Q: The target is a DUF1858 domain-containing protein from Bryobacterales.

Target sequence: MFRFDHLIRRDMIIREVKQRYPDTVPVFEALHFRTPCDDCDIETVARKNGLNTLDVVTALNEAAFGTKTESEENANNQ

Starting minibinder: SAEELKRRIRRLIRRARRLARRVRSPEDLRELRRLIRRATRSLDEFGREPDNRRFYFQRLVELYDILERGIRRLERFLRRERRRRRRQ

Modelled complex:
Amino acid sequence: MFRFDHLIRRDMIIREVKQRYPDTVPVFEALHFRTPCDDCDIETVARKNGLNTLDVVTALNEAAFGTKTESEENANNQ
Amino acid sequence: SAEELKRRIRRLIRRARRLARRVRSPEDLRELRRLIRRATRSLDEFGREPDNRRFYFQRLVELYDILERGIRRLERFLRRERRRRRRQ
Repeated sequence: MFRFDHLIRRDMIIREVKQRYPDTVPVFEALHFRTPCDDCDIETVARKNGLNTLDVVTALNEAAFGTKTESEENANNQ
Repeated sequence: SAEELKRRIRRLIRRARRLARRVRSPEDLRELRRLIRRATRSLDEFGREPDNRRFYFQRLVELYDILERGIRRLERFLRRERRRRRRQ
């Protein structure tokens, strides 16, 4: 069962999200923020840029967790 | 069916959203958590296979946002109560 503890959430700081979940970097780049702020939370930057926070956070989670886990990936290689 | 399960999940989310607007006590928050757990279990049954992944994560993020709304509403209520007690 997927827990909220591992969910990328609207109040997380963008720099931390990029560092912890590198697969989110292309998602942030595709959003083309006019005023990027890596030390801001996701909701603040999304709102400043006229984006739907739910849609942004959903895309980030898909990028970070939409692939197989590293354990599943390692098991498949064996 | 997949469509029936999606409708159930959406219904549970709507109920949770309505409750989150009314949270005024720890008991209300416990009820909200129960609804969210039911919806999360239904999402786990639905799954996050590639074709389902967007629906799965969007609903999960919505459920988190609903819970956070309920928690913040309770916190605001308790904060106002603490301020009133200090002035008395």

A: All structures and binding effects here are predictions; none of these binders has been made or tested.

Q: The binder's Phe57, in helix 3, rests against the target's Asn61, Glu62 and Phe65. What does F57L do?

A: Predicted affinity falls sharply, and no reliable bound structure emerges. Leucine is still hydrophobic, but probably cannot cover this surface as a broad aromatic ring does.

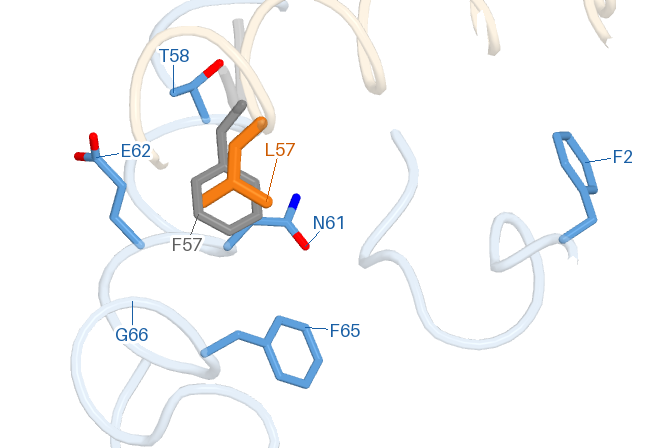
F57L is shown near target Asn61, Glu62 and Phe65, with the old side chain gray, the new one orange and target residues blue. The close-ups each come from a single predicted structure, whose polar contacts are dashed; the discussion ignores those that don't recur across predictions.

Q: Arg54, on the same binder helix, lies against target Glu62 and forms a salt bridge with it. What about R54D?

A: The variant is predicted to bind far more weakly, and its placement is uncertain. Aspartate likely replaces an attraction with repulsion between acids.

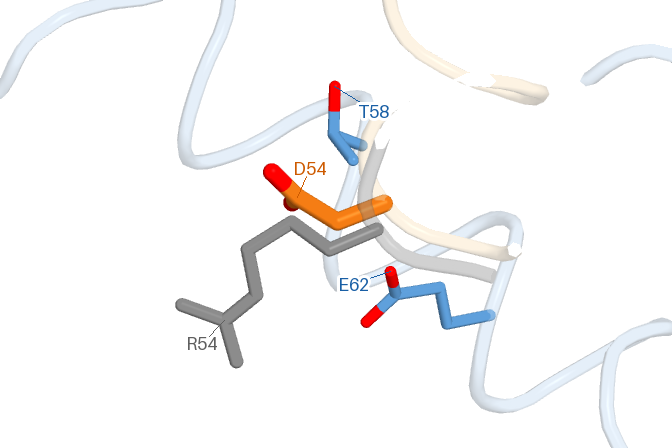
R54D is shown with target Thr58 and Glu62.

Q: The binder's Tyr64, also in helix 3, touches target Phe4, Leu7 and Arg9, and hydrogen-bonds to that arginine. How does Y64E fare?

A: It is expected to be a much weaker binder. Glutamate reaches target Phe4 and Arg9 but loses Leu7 and the hydrogen bond, and other helix 3 contacts disappear too. Despite the nearby arginine, this site seems too hydrophobic for an acid.

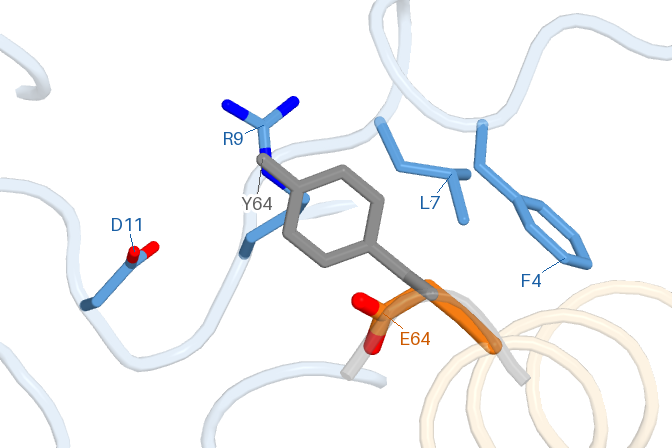
Y64E is shown with target Phe4, Leu7 and Arg9.

Q: Asp44, in binder helix 2, has no consistent target contact. What happens with D44E?

A: Predicted affinity is lower. The longer acid only grazes target Met1 and Phe2, which does not explain the decline.

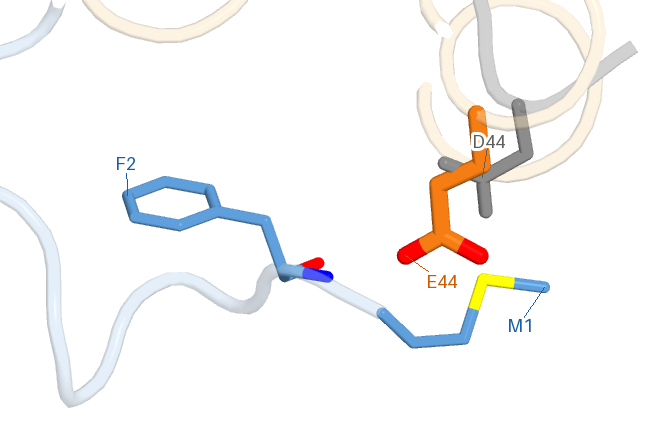
D44E is shown with target Met1 and Phe2.

Q: Leu60, in binder helix 3, sits against target Phe4 and Leu7. What does L60R do?

A: Predicted affinity drops steeply. Arginine keeps target Leu7 and hydrogen-bonds to the backbone of target Arg3, but no longer touches Phe4. The binder's Ile36 also loses that ring, and its Arg53 and Gln58 lose hydrogen bonds. A charge probably disrupts this hydrophobic cluster.

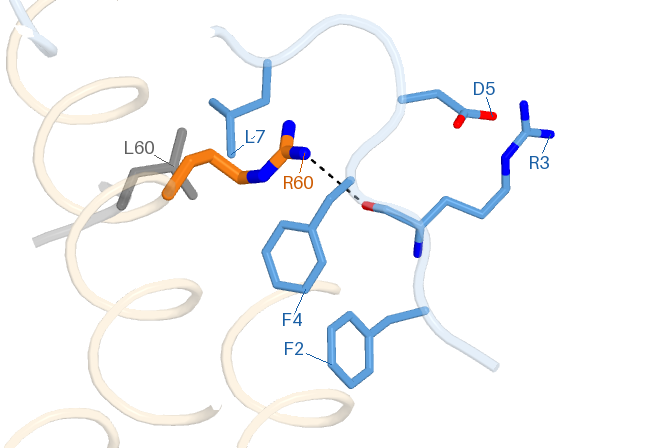
L60R is shown with target Arg3, Phe4 and Leu7.

Q: And L60M, at the same leucine?

A: This variant is predicted to bind more weakly, though by less than with arginine. Methionine retains target Phe4 and Leu7 and adds Arg3. Leucine's branched, less flexible shape may simply fit better.

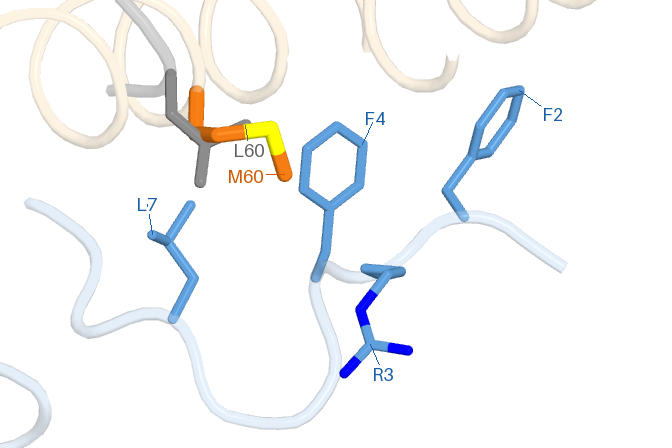
L60M is shown with target Arg3, Phe4 and Leu7.

Q: The binder's Val61, in helix 3, nestles against target Leu7, Leu54 and Val57. What about V61T?

A: Predicted affinity is much lower. Threonine keeps target Leu54 and Val57 but loses Leu7, and binder Gln58 loses its hydrogen bond to target Asp55. The shape is similar, so the likely cost is a hydroxyl among hydrophobic neighbors.

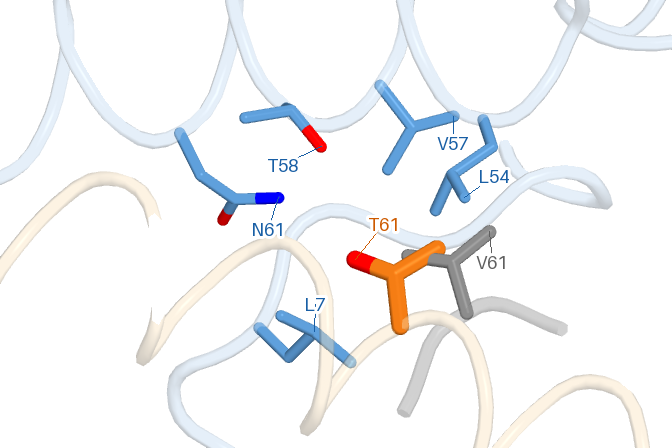
V61T is shown with target Leu7, Leu54 and Val57.

Q: Back at binder Phe57, against target Asn61, Glu62 and Phe65, what does F57W do?

A: Predicted affinity is about the same, so phenylalanine stays. Tryptophan keeps those contacts and adds target Leu7, while binder Arg53 loses its hydrogen bond to the backbone of target Gly66. Given the leucine result, an aromatic ring seems to be what matters.

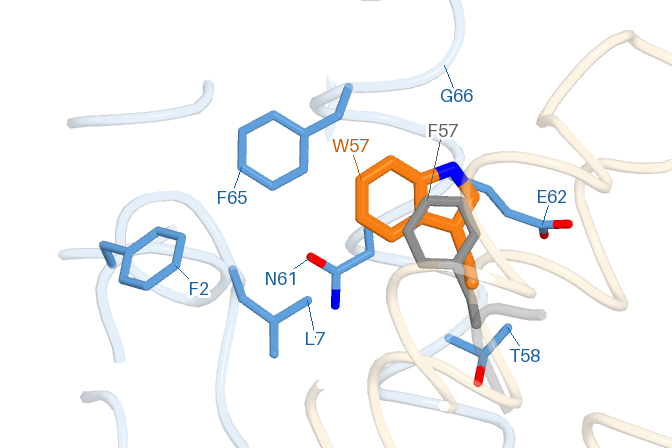
F57W is shown with target Leu7, Asn61, Glu62 and Phe65.

Q: Leu63, in binder helix 3, leans on target Phe4. How does L63V fare?

A: It is predicted to bind far more weakly, with no dependable binding position. Valine may be too short to reach the target's ring, and it also suits helices less well than leucine.

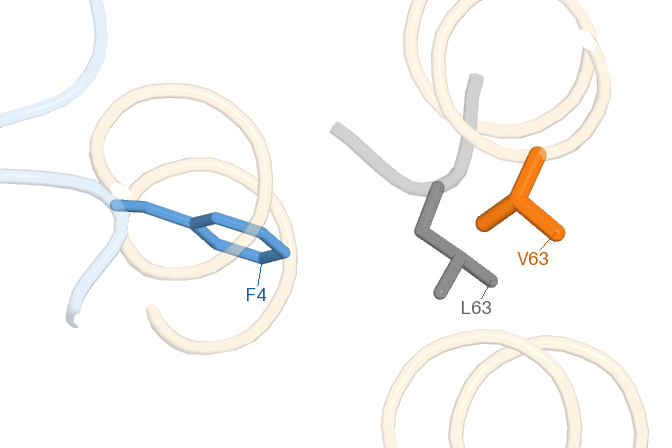
L63V is shown near target Phe4, with the variant laid onto the earlier design's pose.

Q: What about D44W, at the helix 2 aspartate that lacks a consistent target contact?

A: Predicted affinity falls a long way. Tryptophan finds no lasting partner either, so the contacts leave this result unexplained.

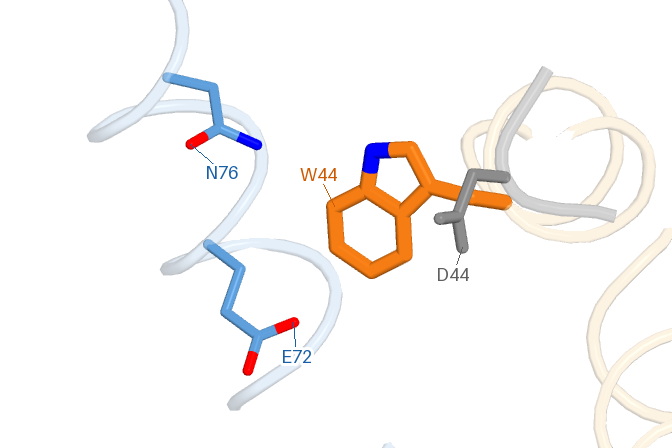
D44W is shown near target Glu72 and Asn76, with the old binder laid onto the new pose.

Q: What does R54L do to the binder, whose Arg54 pairs with target Glu62?

A: The variant is expected to be a far weaker binder, and its docking is uncertain. Leucine brings no opposing charge yet fares badly, as aspartate does, suggesting that the salt bridge itself matters.

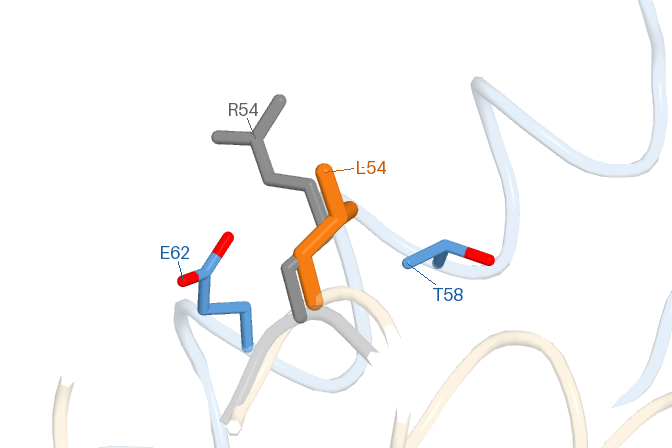
R54L is shown with target Thr58 and Glu62.

Q: Arg48, in a binder loop, just brushes target Phe65 and Thr69. What happens with R48K?

A: Predicted affinity is lower. Lysine keeps the charge but makes no persistent target contact. Arginine's reach may help, though such faint contacts are thin evidence.

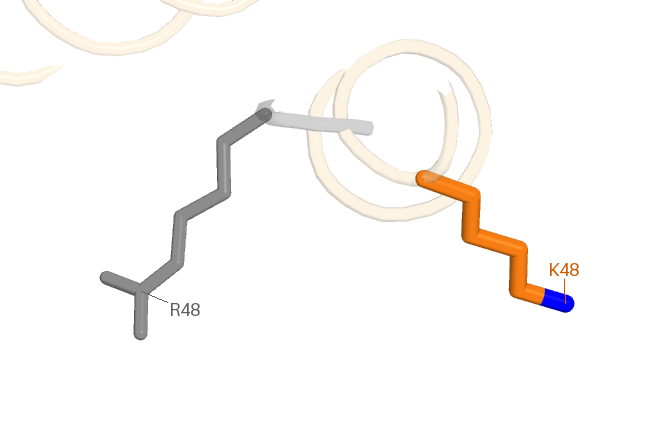
R48K is shown with the old binder laid onto the new pose and no target residue close enough to draw.

Q: Asp65, in binder helix 3, forms a salt bridge with target Arg10. What does D65F do?

A: Predicted affinity rises, making this the best design so far. The ring lies against target Arg10, Thr53, Leu54 and Val57, and binder Glu68 takes over the salt bridge. Binder Phe57 gains target Gly66, while binder Gln58 and Glu62 lose target Leu54, and binder Tyr64 loses its hydrogen bond. Covering more hydrophobic surface while keeping the arginine paired probably outweighs those losses.

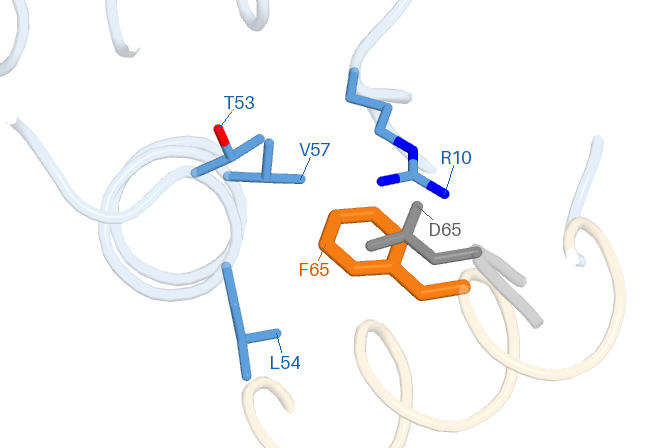
D65F is shown with target Arg10, Thr53, Leu54 and Val57.

Q: With D65F carried forward, what about R69D? The binder's Arg69, in helix 3, has no regular target contact.

A: Predicted affinity hardly changes, and the edit is not kept. Aspartate forms a salt bridge with target Arg10, and binder Glu62 regains target Leu54. With binder Glu68 already pairing with that arginine, another acid may add little.

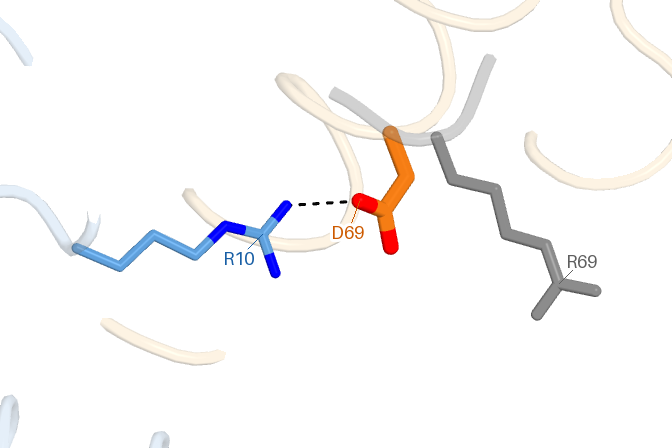
R69D is shown with target Arg10.

Q: Arg37, in binder helix 2, also lacks a stable target contact. How does R37D fare?

A: It is expected to bind about as well, so arginine stays. Aspartate finds no partner, and binder Phe57 loses target Gly66. The charge here seems to matter little.

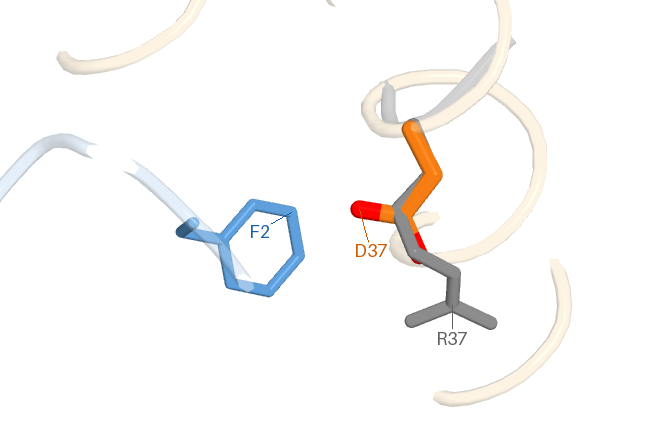
R37D is shown with target Phe2.

Q: The binder's Tyr64 now touches target Phe4, Leu7 and Arg9 without a hydrogen bond. What does Y64M do?

A: The variant is predicted to bind more tightly and becomes the best design so far. Methionine touches the same residues. Elsewhere, binder Arg48 gains hydrogen bonds to the backbone of target Lys68 and Thr69, although binder Asp44 comes near the like-charged target Glu70. A flexible hydrophobic chain may fit better than tyrosine while preserving the Leu7 contact that glutamate loses.

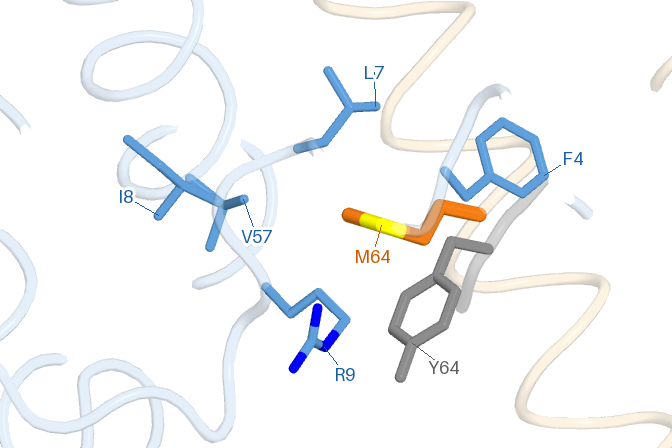
Y64M is shown with target Phe4, Leu7 and Arg9.

Q: On the Y64M/D65F design, what about E68Y? The binder's Glu68, in helix 3, forms the salt bridge with target Arg10.

A: Predicted affinity is far lower. Tyrosine lies against target Arg9 instead, the binder shifts, and its Arg48 loses those backbone hydrogen bonds. With the acid at binder position 65 already gone, leaving target Arg10 unpaired is a likely cause.

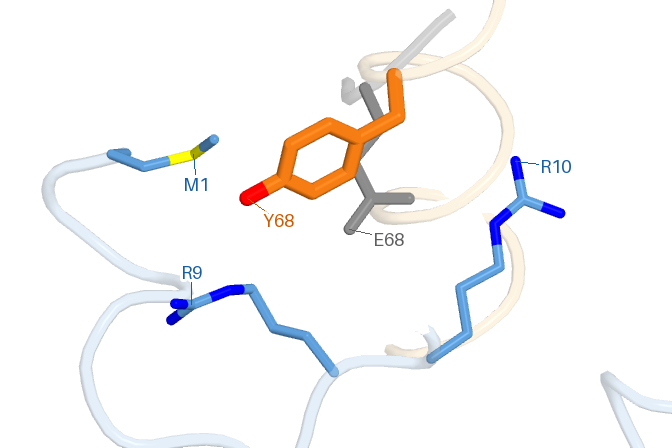
E68Y is shown with target Arg9 and Arg10.

Q: Binder Val61 now touches target Leu54 and Val57. What does V61I do?

A: Predicted affinity holds roughly level, and valine stays. Isoleucine adds target Thr58 and Asn61, but hydrogen bonds from binder Gln58 to target Asp55 and from binder Arg48 to target Thr69 disappear. The site seems to tolerate extra hydrophobic bulk better than threonine's polarity.

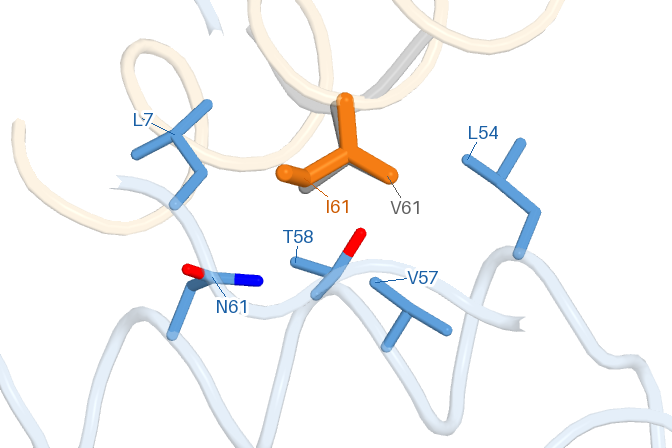
V61I is shown with target Leu54, Val57, Thr58 and Asn61.

Q: Arg33, in binder helix 2, rests on target Met1. How does R33E fare?

A: It is expected to be a comparable binder and is not carried forward. Glutamate touches target Phe2 instead, while binder Arg48 loses its backbone hydrogen bonds and binder Asp44 moves away from target Glu70. This contact apparently depends little on charge.

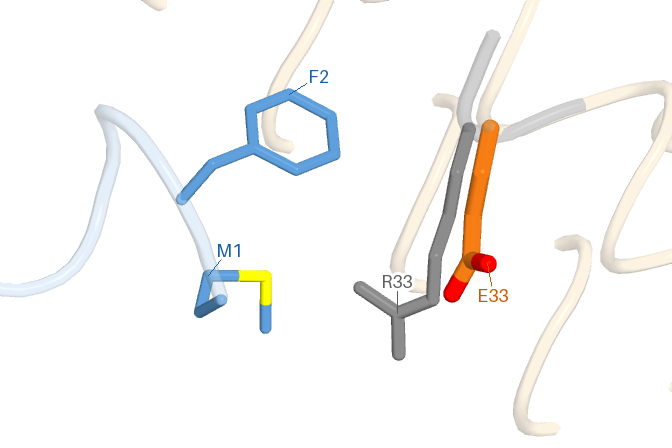
R33E is shown with target Met1 and Phe2.

Q: Which design is best overall?

A: Y64M/D65F, which is predicted to bind far more tightly than the start and has a confidently modelled interface.

Its sequence: SAEELKRRIRRLIRRARRLARRVRSPEDLRELRRLIRRATRSLDEFGREPDNRRFYFQRLVELMFILERGIRRLERFLRRERRRRRRQ

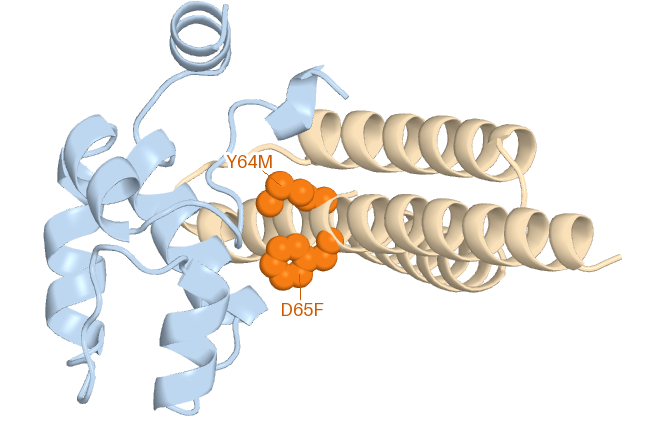
The whole final complex is shown with the target pale blue, the binder pale orange and the side chains that differ from the start as orange spheres.

Q: What does this target want from a binder?

A: The predictions favor a hydrophobic face on binder helix 3. Around target Phe4 and Leu7, that means leucines at binder positions 60 and 63 and methionine at 64. Binder position 57 wants phenylalanine or tryptophan against target Asn61, Glu62 and Phe65. Over target Leu54 and Val57, valine or isoleucine suits binder position 61, and phenylalanine suits 65.

Charge pairs flank this face: binder Arg54 with target Glu62, and binder Glu68 with target Arg10. The predictions also favor keeping binder Asp44 and Arg48, for less clear reasons, while binder positions 33, 37 and 69 each tolerate a charge reversal.

They argue against polar or charged side chains at binder positions 60, 61 and 64, smaller ones at 57 and 63, and leaving either flanking target charge unpaired.